# Side-chain swaps in a minibinder against a Listeria DUF5082 protein

The target is a DUF5082 domain-containing protein from Listeria.

Target sequence: MSKYDTEIASVQQSIMGQQEKIRRLEELVTKVQRKGEHVGNLPTRQLDLPQDFWQDKSDSVIRQVLQRRLQFWNNQSSVVSDLVQEIRIEINRAQNQVSDFQADARYYTNLKQLEEEANV

Starting binder sequence: SRRENLEIVLRFDRLLQRLIALFKRLQALGEGEENEEERRRLARESADALEEVVDAEVPFADAAQRLL

A model of the two together, with the target as the first chain:
């Protein structure tokens, strides 16, 4: 048995772990994009607001909620885009880790082959 | 009922405020490797919160209209 078999197995397990993380993160991107598309494809429902609703200076829980909802509606594509970008940064980092581990796996595999060839 | 509609409106507002807070926390984390796991966790939570807000949008609009 080669002394490199444990190192190769460990690196391969790390590759599998990173690839599973990538799959989960890509599913998350798809989920975020589909929900953003779903809202964008709904008929925009405009509320029938009382006259001067937005000019009323009195405190109103309903007005506060509607103000926050209006900001969400007006900015949803930006929020979705920013969230996708954050998730894709993590995907890119995991892909780089896979590349690094694959280089390690090649390195240890080559050392194993040299060991086997020297052992006549 | 008016109480039921108000509960729907307030639930939507809680979901929306949670989404905003999670996204702010995610954007405030540094990009260093030491924050990688927390960034991943917050991104997952932000995506789930976004889903909840989007799924509550139509019920919220209906309940708000009934209260107006």
């Amino acid at each position: 048995m080669s002394k490199y078999d444990t190192e190769i197995a460990s690196v391969q397990q790390s590759i599998m772990g990173q690839q599973e993380k990538i799959r989960r993160l890509e599913e998350l991107v798809t989920k975020v994009q589909r929900k953003g598309e779903h809202v964008g494809n709904l008929p925009t429902r405009q509320l029938d607001l009382p006259q001067d609703f937005w000019q009323d200076k009195s405190d109103s829980v309903i007005r506060q909620v509607l103000q926050r909802r209006l900001q969400f509606w007006n900015n949803q594509s930006s929020v979705v885009s920013d969230l996708v970008q954050e998730i894709r940064i993590e995907i890119n980092r995991a892909q780089n880790q896979v590349s690094d581990f694959q280089a390690d796996a090649r390195y240890y595999t080559n050392l194993k082959q040299l060991e086997e060839e020297a052992n006549v | 009922s008016r109480r039921e509609n108000l509960e729907i409106v307030l639930r939507f507002d809680r979901l929306l405020q949670r989404l905003i807070a999670l996204f702010k926390r995610l954007q405030a984390l540094g990009e260093g490797e030491e924050n990688e796991e927390e960034r991943r966790r917050l991104a997952r939570e932000s995506a789930d919160a976004l889903e909840e807000v989007v799924d509550a949008e139509v019920p919220f609009a209906d309940a708000a209209q009934r209260l107006l």

All structures and outcomes here are computed predictions, and no binding has been measured.

## The first helix and the far end of the second

The first mutant, D13V, ranks far worse than the starting design. On the binder's first helix, Asp13 lies against target Val65 and forms a salt bridge with target Arg68. With valine there, the binder cannot be placed reliably on the target, which suggests that the charge pair helps to anchor this helix.

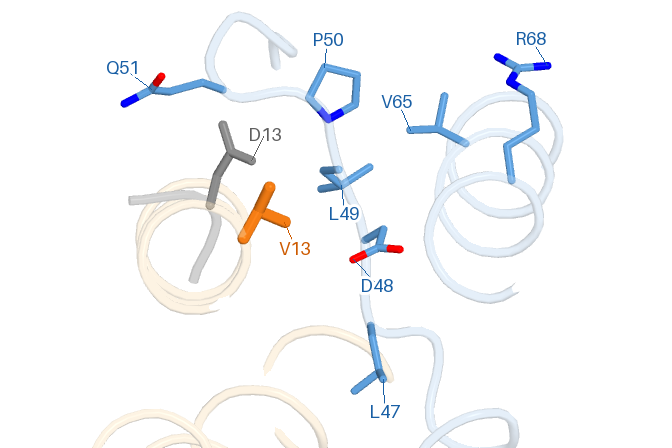
D13V near target Val65 and Arg68, with the old side chain in gray, the new one in orange and target residues in blue. In every panel, a dashed line is a polar contact in that particular model; a bond that most other predictions lack is treated as absent in the text.

D62N+Q65M is predicted to be harmless but brings no gain, so the starting design remains the incumbent. Binder position 62 has no persistent contact in either form. Met65 gives up the hydrogen bond from Gln65 to the backbone of target Asp48 and rests on target Gln46 and Leu47, so that bond appears dispensable.

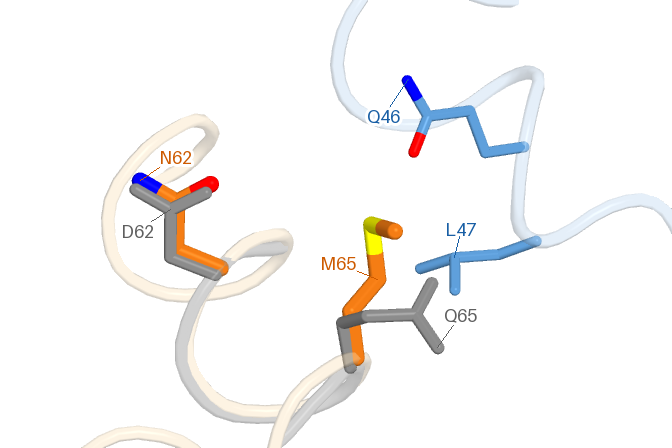
D62N+Q65M with target Gln46 and Leu47, the old binder superimposed on the new pose.

L6R ranks better and becomes the incumbent. Neither leucine nor arginine at this first-helix position touches the target consistently, although a salt bridge appears elsewhere, between binder Arg39 and target Glu86. Arginine generally suits an exposed helix surface better than leucine, but the local contacts do not explain the gain.

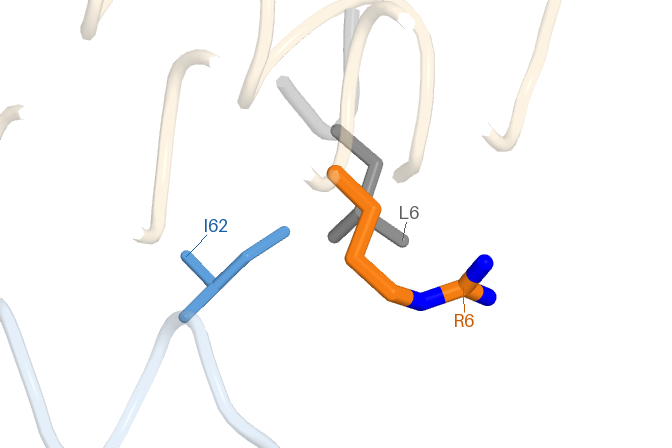
L6R beside target Ile62.

E57D+Q65R is predicted to be harmful and is dropped. On the binder's second helix, the shorter Asp57 keeps the salt bridge to target Arg69 and also meets target Leu42. Arg65 bonds to the backbone of target Gln46 instead of Asp48, while binder Ala64 and Leu68 lose packing. The end of the helix may sit less well, though neither swap can be singled out.

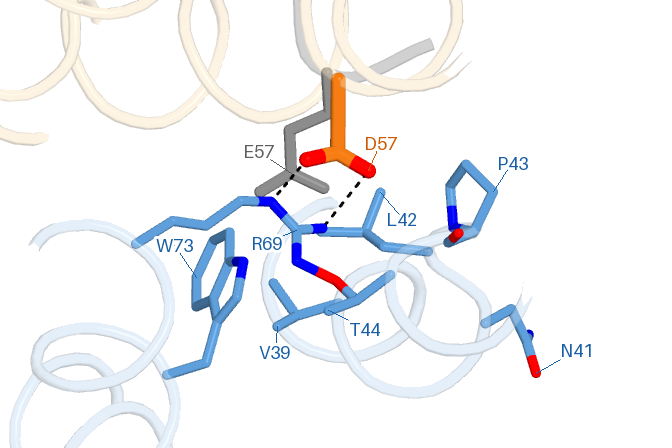
E57D among target Leu42, Arg69, Trp73 and nearby residues.

## The second helix and the connecting loop

R40E+L50Y is predicted to be helpful, and both swaps are carried forward. Binder Arg40 holds a positive charge close to target Lys21, whereas Glu40 removes that repulsion and pairs with target Arg24. Binder Leu50 touches target Val32 and Trp73; the larger Tyr50 spans target Val32, Lys35, Gly36, Phe72 and Val80 and hydrogen-bonds to target Gln76. Better charge matching and fuller packing are both plausible causes, and this mutant does not separate them.

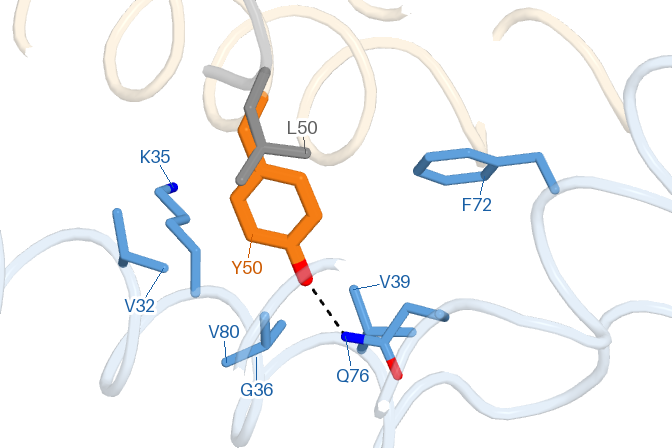
L50Y surrounded by target Val32, Lys35, Phe72, Gln76 and Val80.

Against this new incumbent, D55K+L67I ranks worse. Binder Asp55 forms a salt bridge with target Lys35, which the like-charged Lys55 only grazes. Near the binder's C-terminus, Leu67 rests on target Ile62, but the β-branched Ile67 finds no lasting partner. Each swap removes an interaction, so either could be responsible.

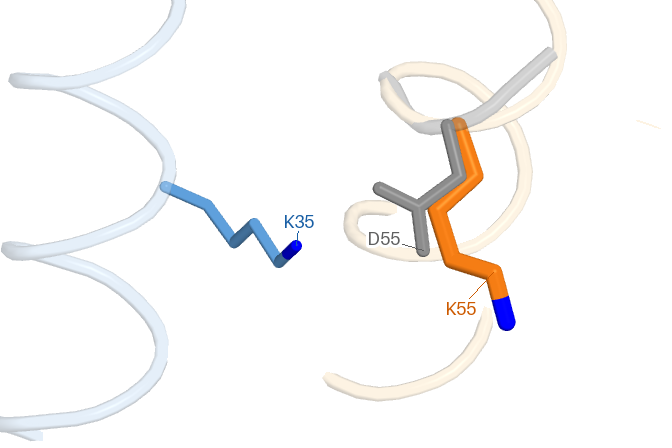
D55K opposite target Lys35.

E31D+Q65E leaves the ranking about where it was and is not kept. In the binder's loop, Glu31 touches target Ile89 and uses its backbone to hydrogen-bond to target Arg93, while Asp31 makes a salt bridge with that arginine. Glu65 loses the hold that Gln65 has on target Leu47 and Asp48. Either these changes matter little or they offset each other.

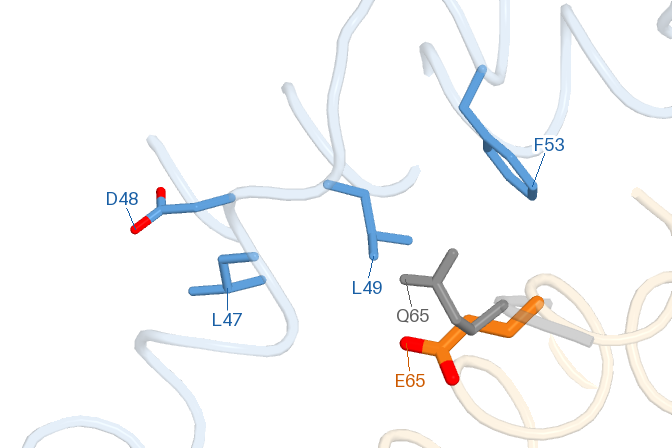
Q65E near target Leu47, Asp48, Leu49 and Phe53.

The mutant S46T+V54W is predicted to be harmful. Binder Thr46 meets target Leu83 just as serine does. Trp54 keeps the contacts of Val54 with target Lys35 and Val39 and extends to target His38 and Leu42, but binder Tyr50 loses target Gly36 and Val80, and binder Val53 loses target Phe72. The bulky indole may disturb its neighbours' packing, although a cost from threonine, which is a poor helix former, cannot be excluded.

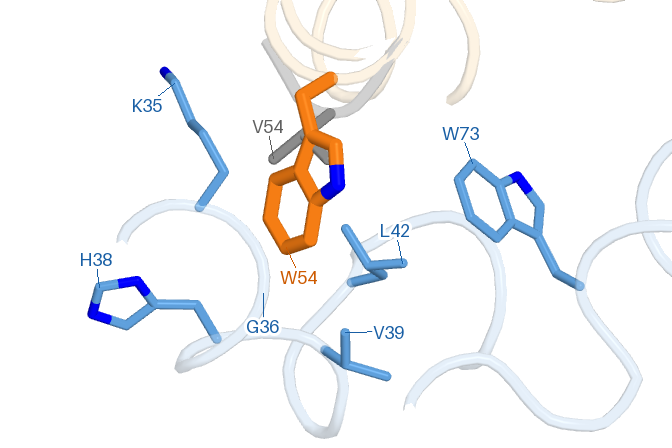
V54W with target Lys35, His38, Val39 and Leu42.

A61L+Q65E also ranks below the incumbent. Binder Ala61 only brushes target Leu47, whereas Leu61 lies against both that residue and target Arg45. Glu65 trades the glutamine's contacts for a salt bridge to the same arginine. These contacts offer no clear reason for the decline. Because Q65E is tolerated alongside E31D, suspicion falls on the leucine or on the combination.

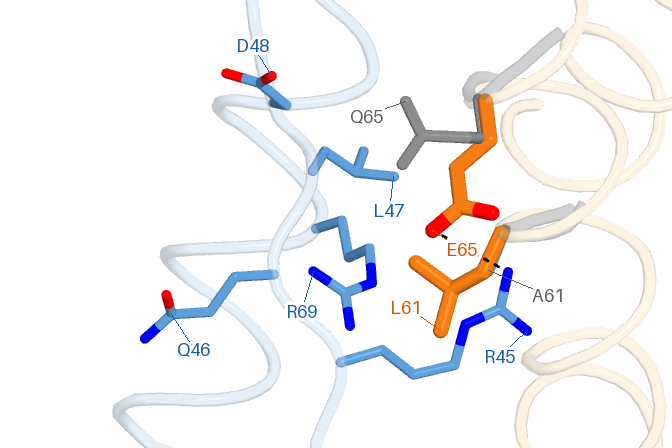
A61L+Q65E beside the target stretch from Arg45 to Asp48.

## The central hydrophobic patch and its flanks

E36A+Y50F is predicted to be harmless, and the incumbent stands. Binder Ala36 stays against target Arg93 but lacks the salt bridge from Glu36 to target Lys21. Phe50 reproduces the packing of Tyr50 without the hydrogen bond to target Gln76. The ring therefore seems to matter more than the hydroxyl, and the charge pair at binder position 36 looks optional.

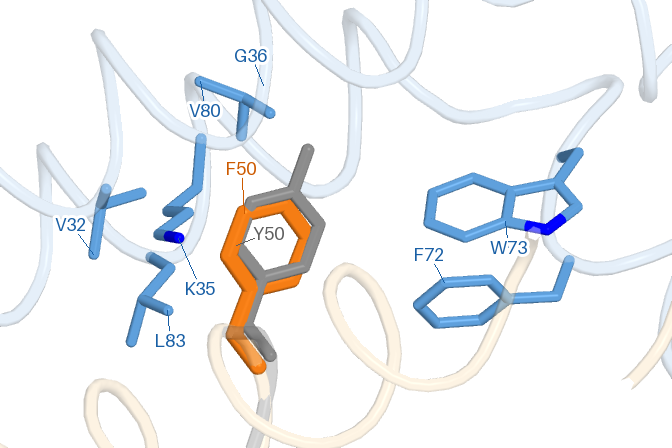
Y50F among target Val32, Lys35, Gly36, Phe72 and Val80.

L16R+V58F ranks better and takes over as the incumbent. Like Leu16, binder Arg16 lies along target Arg68 and Phe72; its long aliphatic stem probably stands in for leucine, despite the like charge of target Arg68. Binder Val58 has no regular partner, whereas Phe58 reaches target His38 and Leu42. Farther away, binder Arg2 and Arg6 both gain salt bridges to target Asp59, and binder Val9 meets target Ile62. The benefit could come from the added ring, a resettled first helix or both.

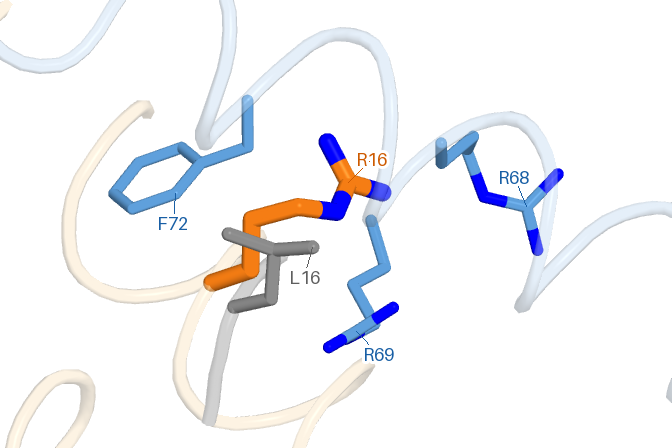
L16R next to target Arg68, Arg69 and Phe72.

Y50W+V53M is predicted to be harmful. Binder Trp50 still packs widely, but hydrogen-bonds to the backbone of target Val32 where tyrosine bonds to target Gln76. Met53 touches target Phe72 and Trp73, as valine does. On either side, binder Ala47 loses target Leu28, and binder Phe60 loses target Val65 and Leu66. Extra bulk at the centre may be holding the rest of the helix away.

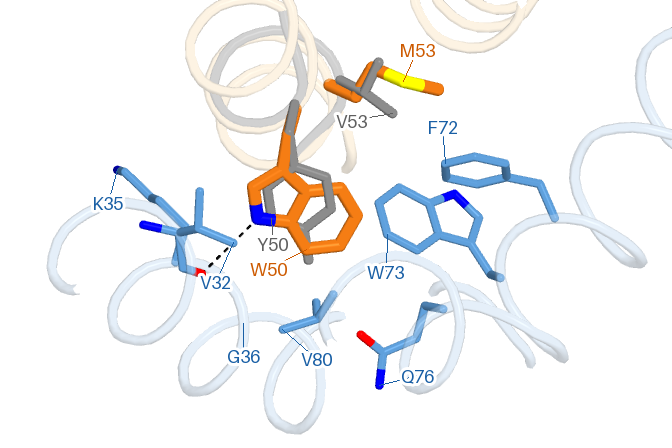
Y50W+V53M with target Val32, Phe72, Trp73, Gln76 and Val80.

E40L+Y50T likewise ranks worse. Binder Leu40 lies against target Lys21 and Leu25 but cannot replace the salt bridge from Glu40 to target Arg24. The small Thr50 scarcely reaches target Val80 and Leu83, giving up most of the surface that tyrosine covers. The result fits a need for the ring, the acid or both.

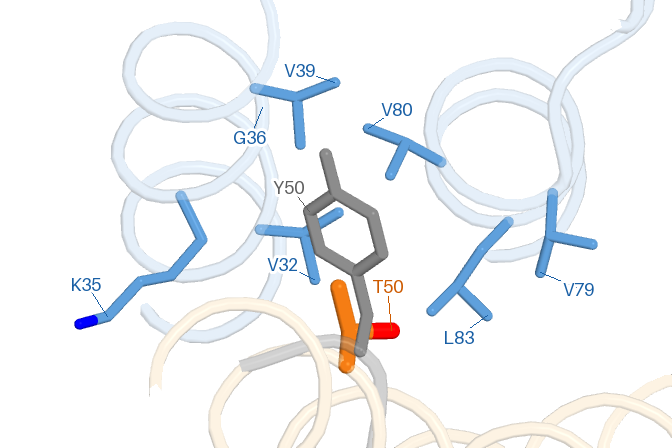
Y50T facing target Val32, Lys35, Val79, Val80 and Leu83.

## The binder's C-terminal segment

F58V+L68V ranks about level with the incumbent and is not adopted. Binder Val58 retains target Leu42 but loses target His38, while the terminal Val68 retains target Leu49 and Phe53 but loses target Leu47. Since undoing V58F has little effect here, the earlier gain may owe more to L16R, though the accompanying L68V leaves some doubt.

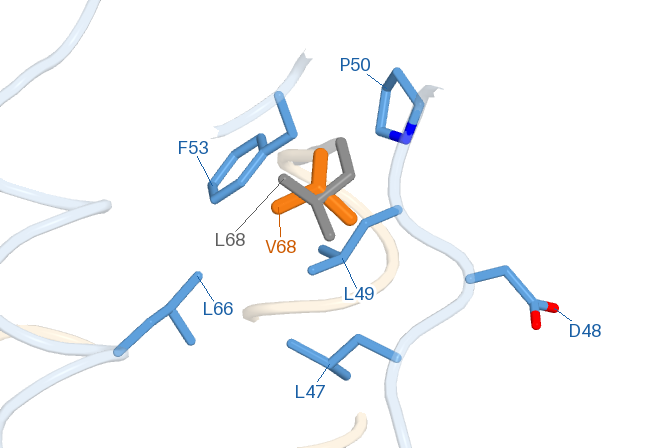
L68V near target Leu47, Leu49 and Phe53.

The single swap E57Y is predicted to be harmful. Binder Glu57 forms a salt bridge with target Arg69 and a hydrogen bond with target Trp73. Tyrosine touches both residues but makes neither polar interaction, and binder Phe12 and Val53 also lose contact with target Trp73. This site appears to favor a carboxylate over added aromatic surface.

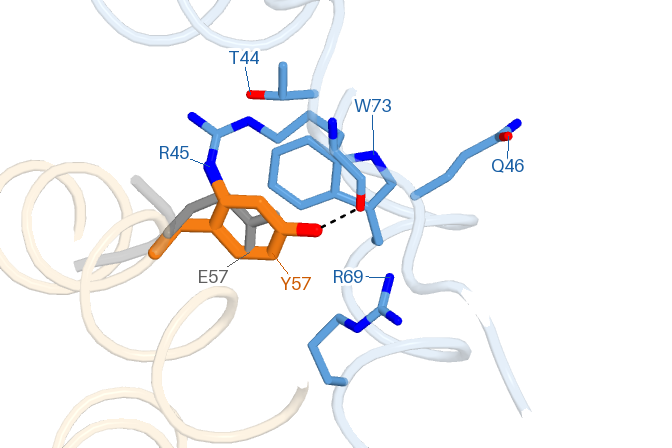
E57Y with target Arg45, Arg69 and Trp73.

## The loop end of the interface

A43M is predicted to be harmless, with no advantage over the incumbent. Binder Ala43 makes only glancing contact with target Leu25, Leu28 and Ile87, while methionine extends to target Glu86, Ile87 and Glu90. Losses elsewhere, including the contact of binder Tyr50 with target Val79, may cancel the added packing.

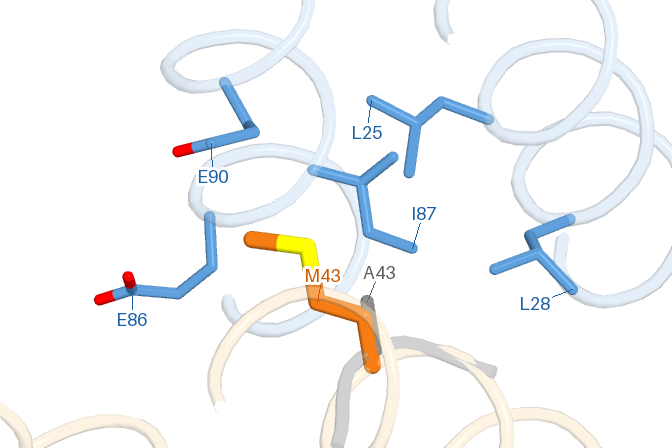
A43M among target Leu25, Leu28, Glu86, Ile87 and Glu90.

With E31D+E36N, the ranking is again essentially unchanged. Binder Asp31 preserves the salt bridge that Glu31 makes to target Arg93 in the incumbent. Asn36 gives up the hydrogen bond to target Gln18 and the salt bridge to target Lys21. As with alanine at this position, the tolerance suggests that binder Glu36 contributes little.

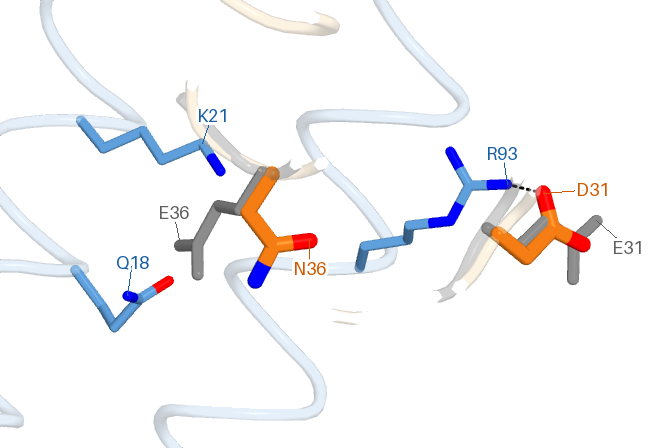
E31D+E36N with target Gln18, Lys21 and Arg93.

## The whole interface

The best design of the series carries L6R+L16R+R40E+L50Y+V58F. It ranks far better than the starting design, and its interface is predicted with confidence.

Final binder sequence: SRRENREIVLRFDRLRQRLIALFKRLQALGEGEENEEERERLARESADAYEEVVDAEFPFADAAQRLL

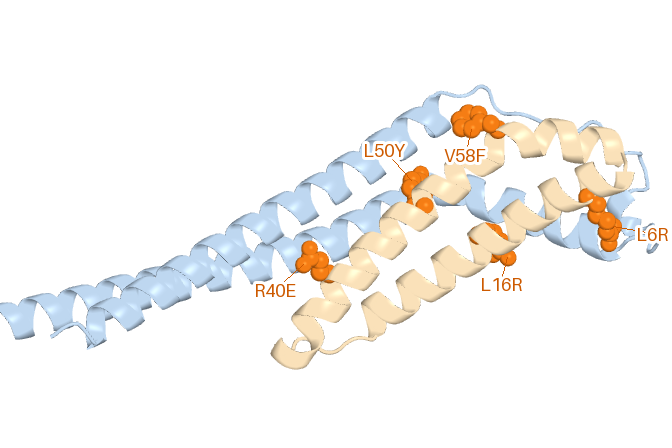
The final complex, with the target in pale blue, the binder in pale orange and the side chains that differ from the start as orange spheres.

The predictions favor a binder that covers the target's hydrophobic centre and sets acids against the basic residues around it. The clearest requirements, each supported by a single swap, are binder Asp13 against target Arg68 and binder Glu57 against target Arg69 and Trp73. Paired swaps point less firmly to tyrosine or phenylalanine at binder position 50, between target Val32 and Val80, and to acids at binder positions 40 and 55, facing target Arg24 and Lys35. On the first helix, arginine is favored over leucine at position 6, near target Asp59, and possibly at position 16.

Binder positions 31, 36, 43, 58, 62, 65 and 68 each accept some change without a predicted penalty. The predictions argue against replacing the key acids with hydrophobic, aromatic or basic side chains. They also disfavor the mutants that put threonine or tryptophan at binder position 50 or add bulk at positions 53, 54 or 61, even where the larger side chain touches more of the target.